Student: The target is a bacterial protein containing a TonB C-terminal domain: MNTPPPPPPPPPAPEVLQVVEDEVEIEEVIIENTETTEEEEIVEVEEVAEEVGVVEEIAEVPFAIIESVPVYPGCEKMKNNDDRKKCMNEKIKRFVDKNFDTGLANELGLEGRQKITVQFKIDSKGNVVGVQSRAPHPRLKQEAAEVINSLPKMTPGMQRGKAVTVVYALPIIFQVQD

The starting design is a 66-residue minibinder: QNELSMHEYEIADLIAQLMVLMIEKGYPEGEANEVFWNLMDELYEAEDLDAMEQKVLDMIEEVERQ

Here is the predicted structure of the unmutated complex.
């Protein structure tokens, strides 16, 4: 327990750190001296926001143009990218047809053609992430997210020899049955 | 249960391509996402899928030139 001194001063123009010539603590934590070897963790931060090699922002590749699409389980036997693409589309469509509870629309009193749009990503490890959707009702939006988040892990997509995140768009359209 | 043709799925893929390209070109992500959602809604109401597809392709090409 120490009397907590106020936070140290922030670096004005430059950055600074006067009395801390040995351990800089920027607006932070002179709390106590930690003999860290010098702080090699820059940070948590910023480094990525700065001089980056600049290819980071193009890490995501759309499904339509990726050199090697993610491989959905059961599509491994396809011999070329176009066949794997078709196979994935069919498997995902079938998965949604089997798992999306369209009876929910009846319970909600909805009628007619229901249109749900989902956008999601398959990351560089083959997992579904980043699910976003728009739907005519919040419960349909929730159902879409639950179904898509339950898709199986895939082999990741590849571009220029590297596993990359792939962006996928999925319409879910059905007619409510009376 | 799913009432879309294969052509509509192909156009949806192009719309996602446009969104990603816009982000790569420096458009704000919110703007690129709104383009995605709006074009998907337009796709669902399109009566001429060839025209819809060409519209999206033209937009992709315009963004690529920037």
């Amino acid at each position: 327990m120490n009397t907590p001194p106020p936070p140290p001063p922030p670096p004005p123009a430059p950055e600074v750190l006067q009395v801390v010539e040995d351990e800089v603590e920027i607006e932070e934590v002179i709390i106590e001296n930690t003999e860290t070897t010098e702080e090699e963790e820059i940070v948590e931060v910023e480094e990525v926001a700065e001089e980056v090699g600049v290819v980071e922002e193009i890490a995501e590749v759309p499904f339509a143009i990726i050199e090697s699409v993610p491989v959905y389980p059961g599509c491994e036997k396809m011999k070329n990218n176009d066949d794997r693409k078709k196979c994935m589309n069919e498997k995902i469509k079938r998965f949604v047809d089997k798992n999306f509870d369209t009876g929910l629309a009846n319970e909600l009193g909805l009628e007619g053609r229901q249109k749900i749009t989902v956008q999601f990503k398959i990351d560089s490890k083959g997992n579904v992430v980043g699910v976003q959707s728009r739907a005519p009702h919040p419960r349909l939006k929730q159902e879409a997210a639950e179904v898509i988040n339950s898709l199986p892990k895939m082999t990741p997509g590849m571009q220029r020899g590297k596993a990359v995140t792939v962006v996928y768009a999925l319409p879910i359209i059905f007619q409510v049955q009376d | 249960q799913n009432e879309l043709s294969m052509h509509e799925y192909e156009i949806a893929d192009l719309i996602a391509q446009l969104m990603v390209l816009m982000i790569e070109k420096g458009y704000p992500e919110g703007e690129a996402n709104e383009v995605f959602w709006n074009l998907m809604d337009e796709l669902y109401e399109a009566e001429d899928l060839d025209a819809m597809e060409q519209k999206v392709l033209d937009m992709i090409e315009e963004v690529e030139r920037q």

How does it sit?

Tutor: Its two helices lie across the target's strands. Binder residues F36, W37, M40 and Y44 gather around target T117, while D13, Q17 and V20 meet the target loop from P62 to I65. All structures here, and every verdict on whether binding rises, falls or holds, are computed rather than measured.

Student: What happens to binding with D to V at position 13, where the aspartate rests against target F63 and A64?

Tutor: It probably deteriorates sharply. Valine keeps both contacts and adds target Y168, and binder Y44 gains a hydrogen bond to the target backbone. Since these gains do not help, the site may prefer a polar side chain or dislike branching near the backbone.

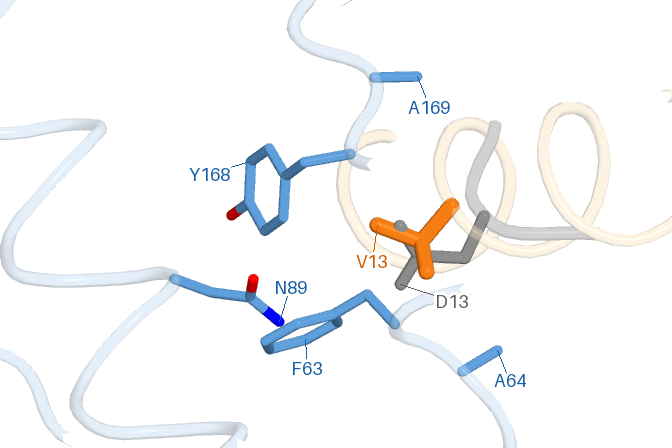
D to V at position 13 near target F63, A64 and Y168, with the old side chain gray, the new one orange and target residues blue. Only one of the repeated predictions is pictured each time, with dashes for its possible hydrogen bonds; some don't hold up in repeat predictions, and the text doesn't count them.

Student: Would W to Y at position 37 hurt? The tryptophan covers target T117, Q132, S133 and R134.

Tutor: No, it is predicted to help greatly, and this mutant becomes the baseline. Tyrosine keeps all but Q132, and binder N2 gains hydrogen bonds to target D97, P171 and I173. The smaller ring may let the binder settle better.

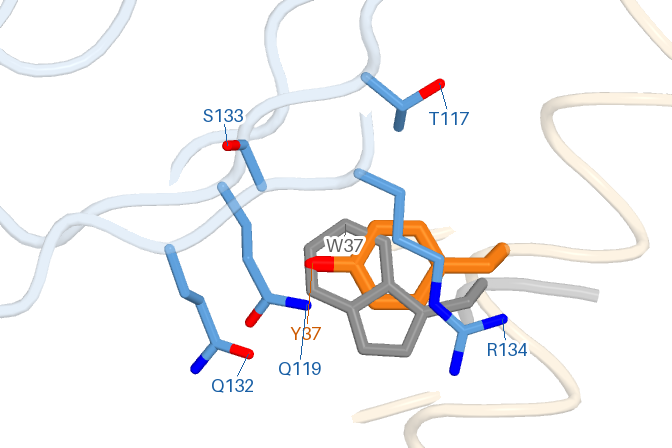
W to Y at position 37, with target T117, Q132, S133 and R134.

Student: How does E to Y at position 34 compare with that baseline? The glutamate forms a salt bridge with target R134.

Tutor: Predicted binding is about the same. Tyrosine trades the bridge for contact with target P11, so the bridge may be dispensable. Level results leave the baseline unchanged.

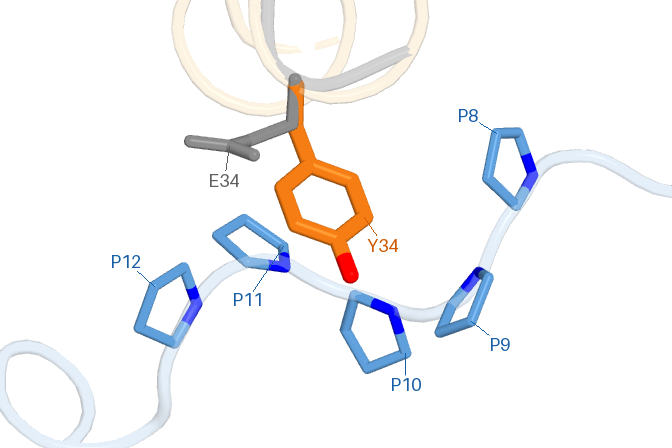
E to Y at position 34 near target P11, with the old binder overlaid on the new pose.

Student: What does Y to V at position 44 do? The tyrosine touches target K115, P171 and I173 and hydrogen-bonds to T117 and, through its backbone, R113.

Tutor: Binding probably weakens. Valine loses P171 and the T117 bond, and binder E3 loses its hold on target I173 and Q175. Tyrosine's reach and hydroxyl seem useful here.

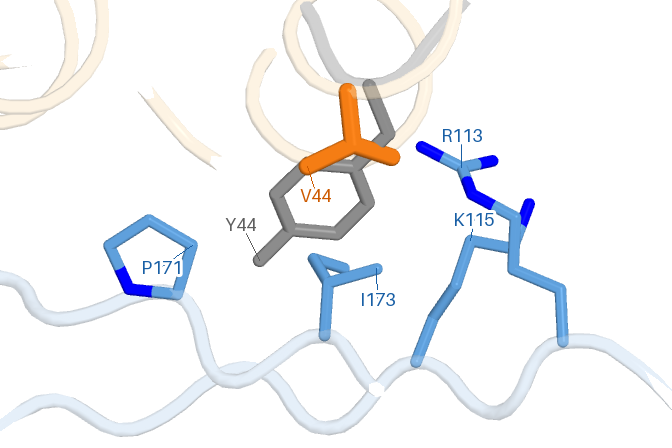
Y to V at position 44 near target K115, P171 and I173, with the old binder overlaid on the new pose.

Student: Would Y to T at position 37 hurt, given the ring's contacts with target T117, S133 and R134?

Tutor: Yes, it is predicted to hurt badly. No reliable bound arrangement emerges, so the new contacts are unknown. Threonine is perhaps too small to cover the strands as either ring does.

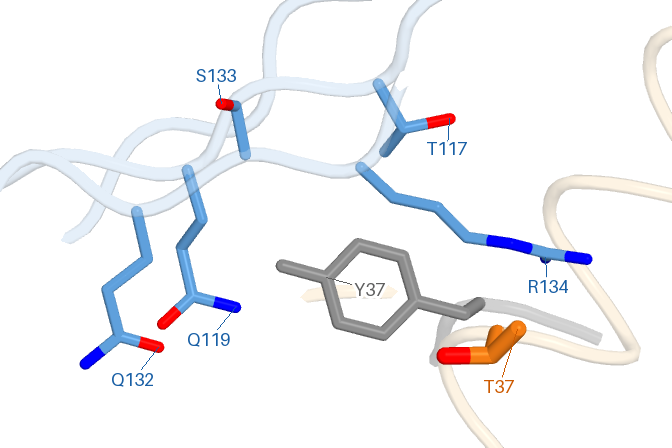
Y to T at position 37, with target T117, S133 and R134.

Student: Describe the mutant with V to L at position 20, where valine meets target P62 and V167.

Tutor: It is expected to bind more weakly than the baseline. Leucine keeps both neighbors and reaches target V61, but its extra bulk may crowd a space that valine already fills.

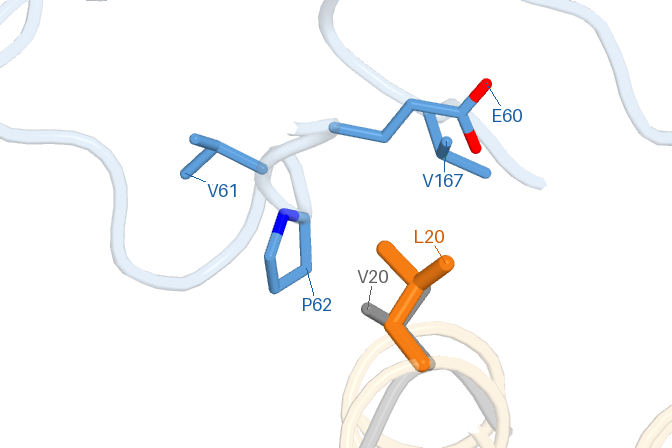
V to L at position 20, with target V61, P62 and V167.

Student: What happens with E to D at position 34, shortening the partner of target R134?

Tutor: Binding probably stays level. Aspartate still makes the salt bridge, perhaps because the long arginine can adjust.

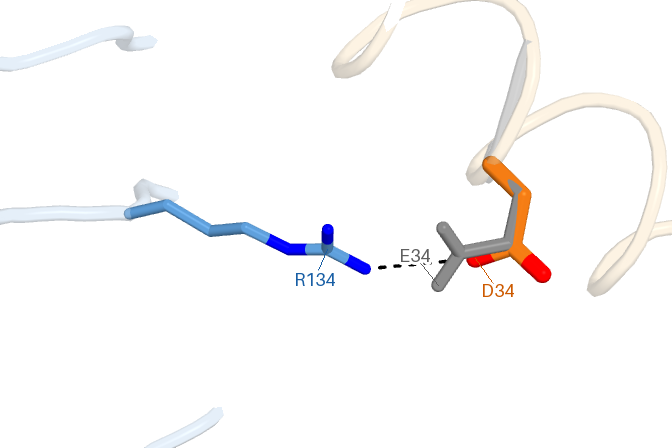
E to D at position 34 near target R134, with the old binder overlaid on the new pose.

Student: Would M to E at position 6 hurt? In the baseline, methionine lies against target helix residues N89, E90 and K93.

Tutor: No, no real effect is predicted. Glutamate finds no lasting partner and binder N2 loses its hydrogen bonds. New polar links from binder Y37 to target S133, and from binder N38 and D41 to target R134, may compensate.

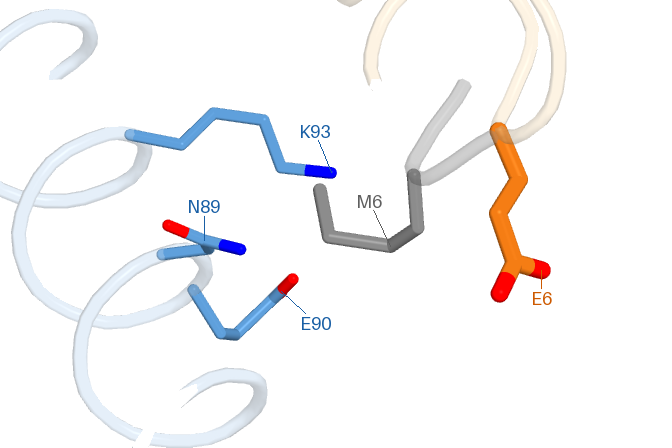
M to E at position 6, with target N89, E90 and K93.

Student: How does D to N at position 13 compare? The aspartate now hydrogen-bonds to target N89, besides touching F63 and A64.

Tutor: This mutant is predicted to bind more tightly and becomes the baseline. Asparagine touches target F63 and A169 and hydrogen-bonds to the A169 backbone, while binder Y9 gains target N89. An amide can donate a hydrogen bond where a carboxylate cannot, which may suit this strand.

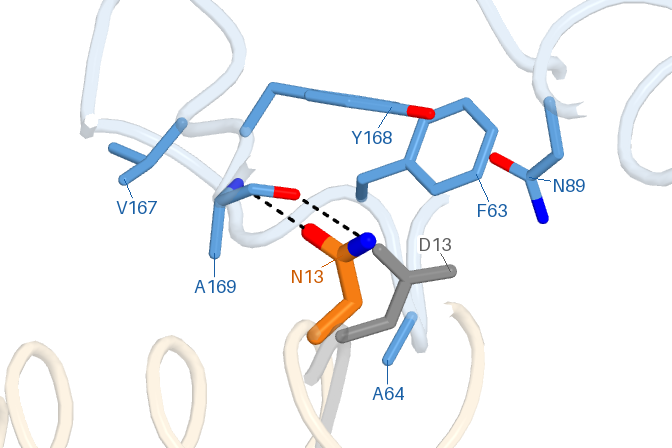
D to N at position 13, with target F63, N89 and A169.

Student: What follows from L to D at position 4, where leucine leans on target P171 and I173?

Tutor: Predicted binding holds steady. Aspartate makes no stable contact, but the binder shifts, bringing its S5 against target K93 and its A12 against target A169. That may offset the loss.

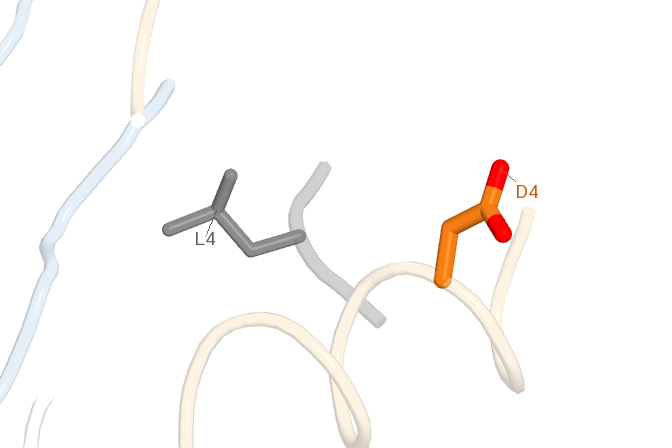
L to D at position 4, with the old binder overlaid on the new pose and no target residue near enough to draw.

Student: Would E to Q at position 3 hurt? The glutamate pairs with target K93 but sits near the negative D97.

Tutor: No, little difference is expected. Glutamine instead makes a backbone-to-backbone hydrogen bond with target I173. Losing an attraction and a repulsion together may even out.

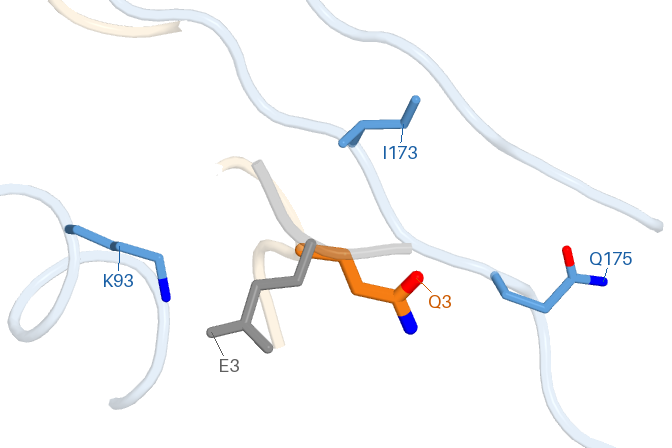
E to Q at position 3, with target K93 and I173.

Student: Describe N to Q at position 2, where asparagine only grazes target I173, F174 and Q175.

Tutor: Modelled binding roughly matches the baseline. Glutamine has no persistent contact, and there was apparently little to lose.

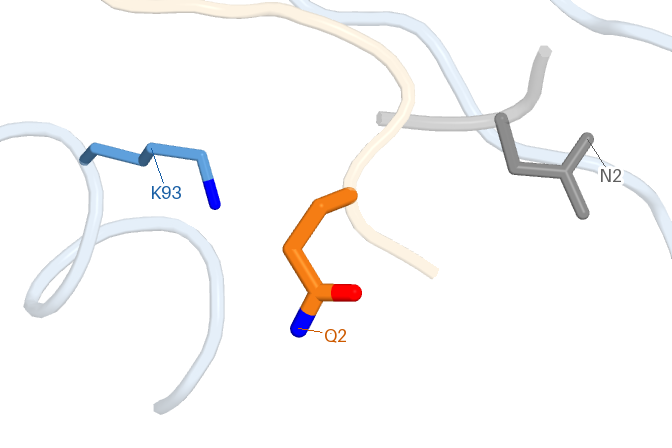
N to Q at position 2 near target K93, with the old binder overlaid on the new pose.

Student: What happens with N to K at position 13, replacing the amide that touches target F63 and bonds to A169?

Tutor: Binding probably deteriorates. Lysine keeps that hydrogen bond and lies against target F63 and Y168, while binder M6 loses target N89 and E90. The bond alone seems insufficient, and lysine's length or charge may fit poorly.

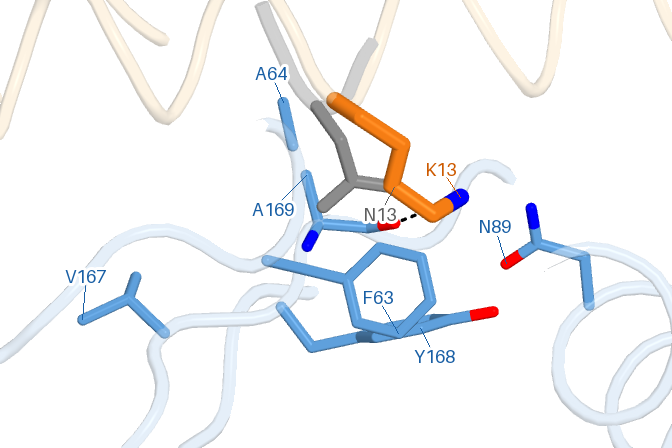
N to K at position 13, with target F63, Y168 and A169.

Student: Would E to Q at position 34 hurt, by removing the charge that pairs with target R134?

Tutor: No, the prediction is essentially unchanged. Glutamine holds no steady contact, again suggesting that this bridge adds little.

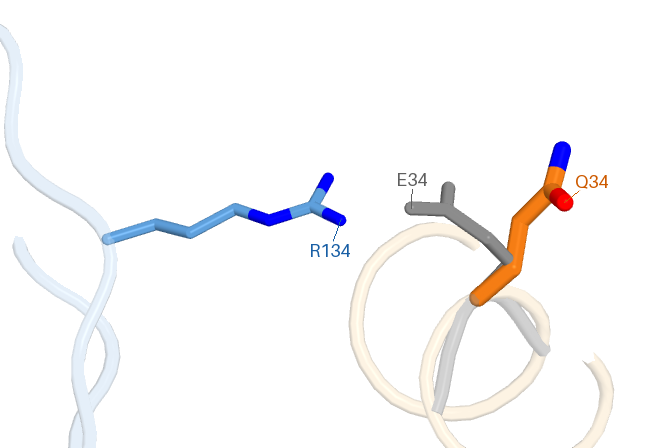
E to Q at position 34, with target R134.

Student: How does N to I at position 13 compare, given asparagine's contacts with target F63 and A169?

Tutor: It is predicted to bind far more weakly. Isoleucine touches target F63 and A64 but loses the A169 bond, and binder Y9 loses target N89. Like valine, it is nonpolar and branches near the backbone, and either feature could be responsible.

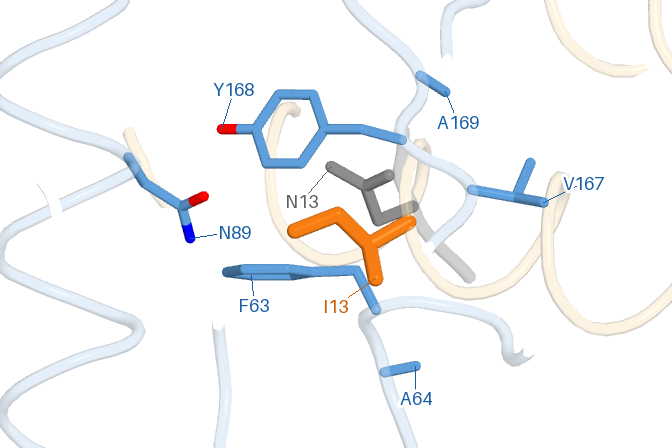
N to I at position 13, with target F63, A64 and A169.

Student: What does N to Q at position 13 do, at that same spot against target F63 and A169?

Tutor: Binding probably stays level. Glutamine keeps both contacts and the backbone bond, adding target A64 and Y168. A neutral amide of either length seems to fit.

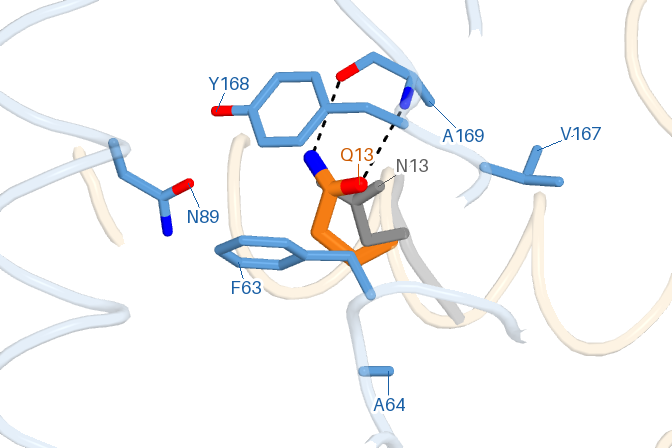
N to Q at position 13, with target F63, A64, Y168 and A169.

Student: Which design ranks best overall?

Tutor: The one carrying W to Y at position 37 and D to N at position 13. It is predicted to bind far better than the start, with a confidently modelled interface. Its sequence is: QNELSMHEYEIANLIAQLMVLMIEKGYPEGEANEVFYNLMDELYEAEDLDAMEQKVLDMIEEVERQ

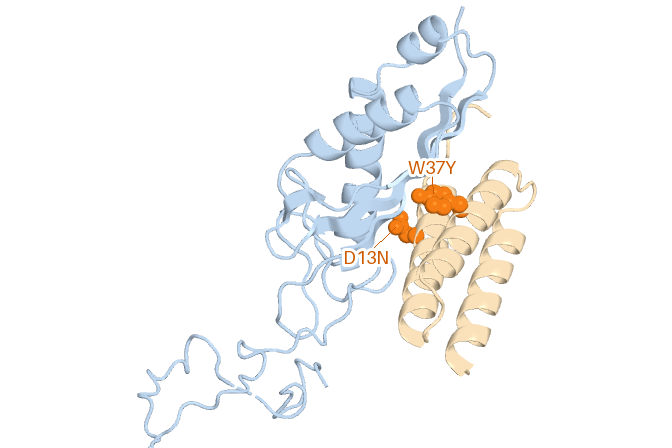
The whole final complex, with the target pale blue, the binder pale orange and the changed side chains Y37 and N13 as orange spheres.

Student: What does this target want from a binder?

Tutor: The predictions favor tyrosine at binder position 37, over target T117, S133 and R134, and another at 44, reaching target P171 and bonding to T117. At 13 they favor a neutral amide that bonds to the backbone of target A169, and at 20, valine over leucine. Binder Y9, F36 and M40 also line the interface, though no mutant tests them.

Binder positions 2, 3, 4, 6 and 34 tolerate the changes tried, even when contacts disappear. The predictions argue against small branched residues in place of either tyrosine, extra bulk at 20, and lysine or especially valine or isoleucine at 13.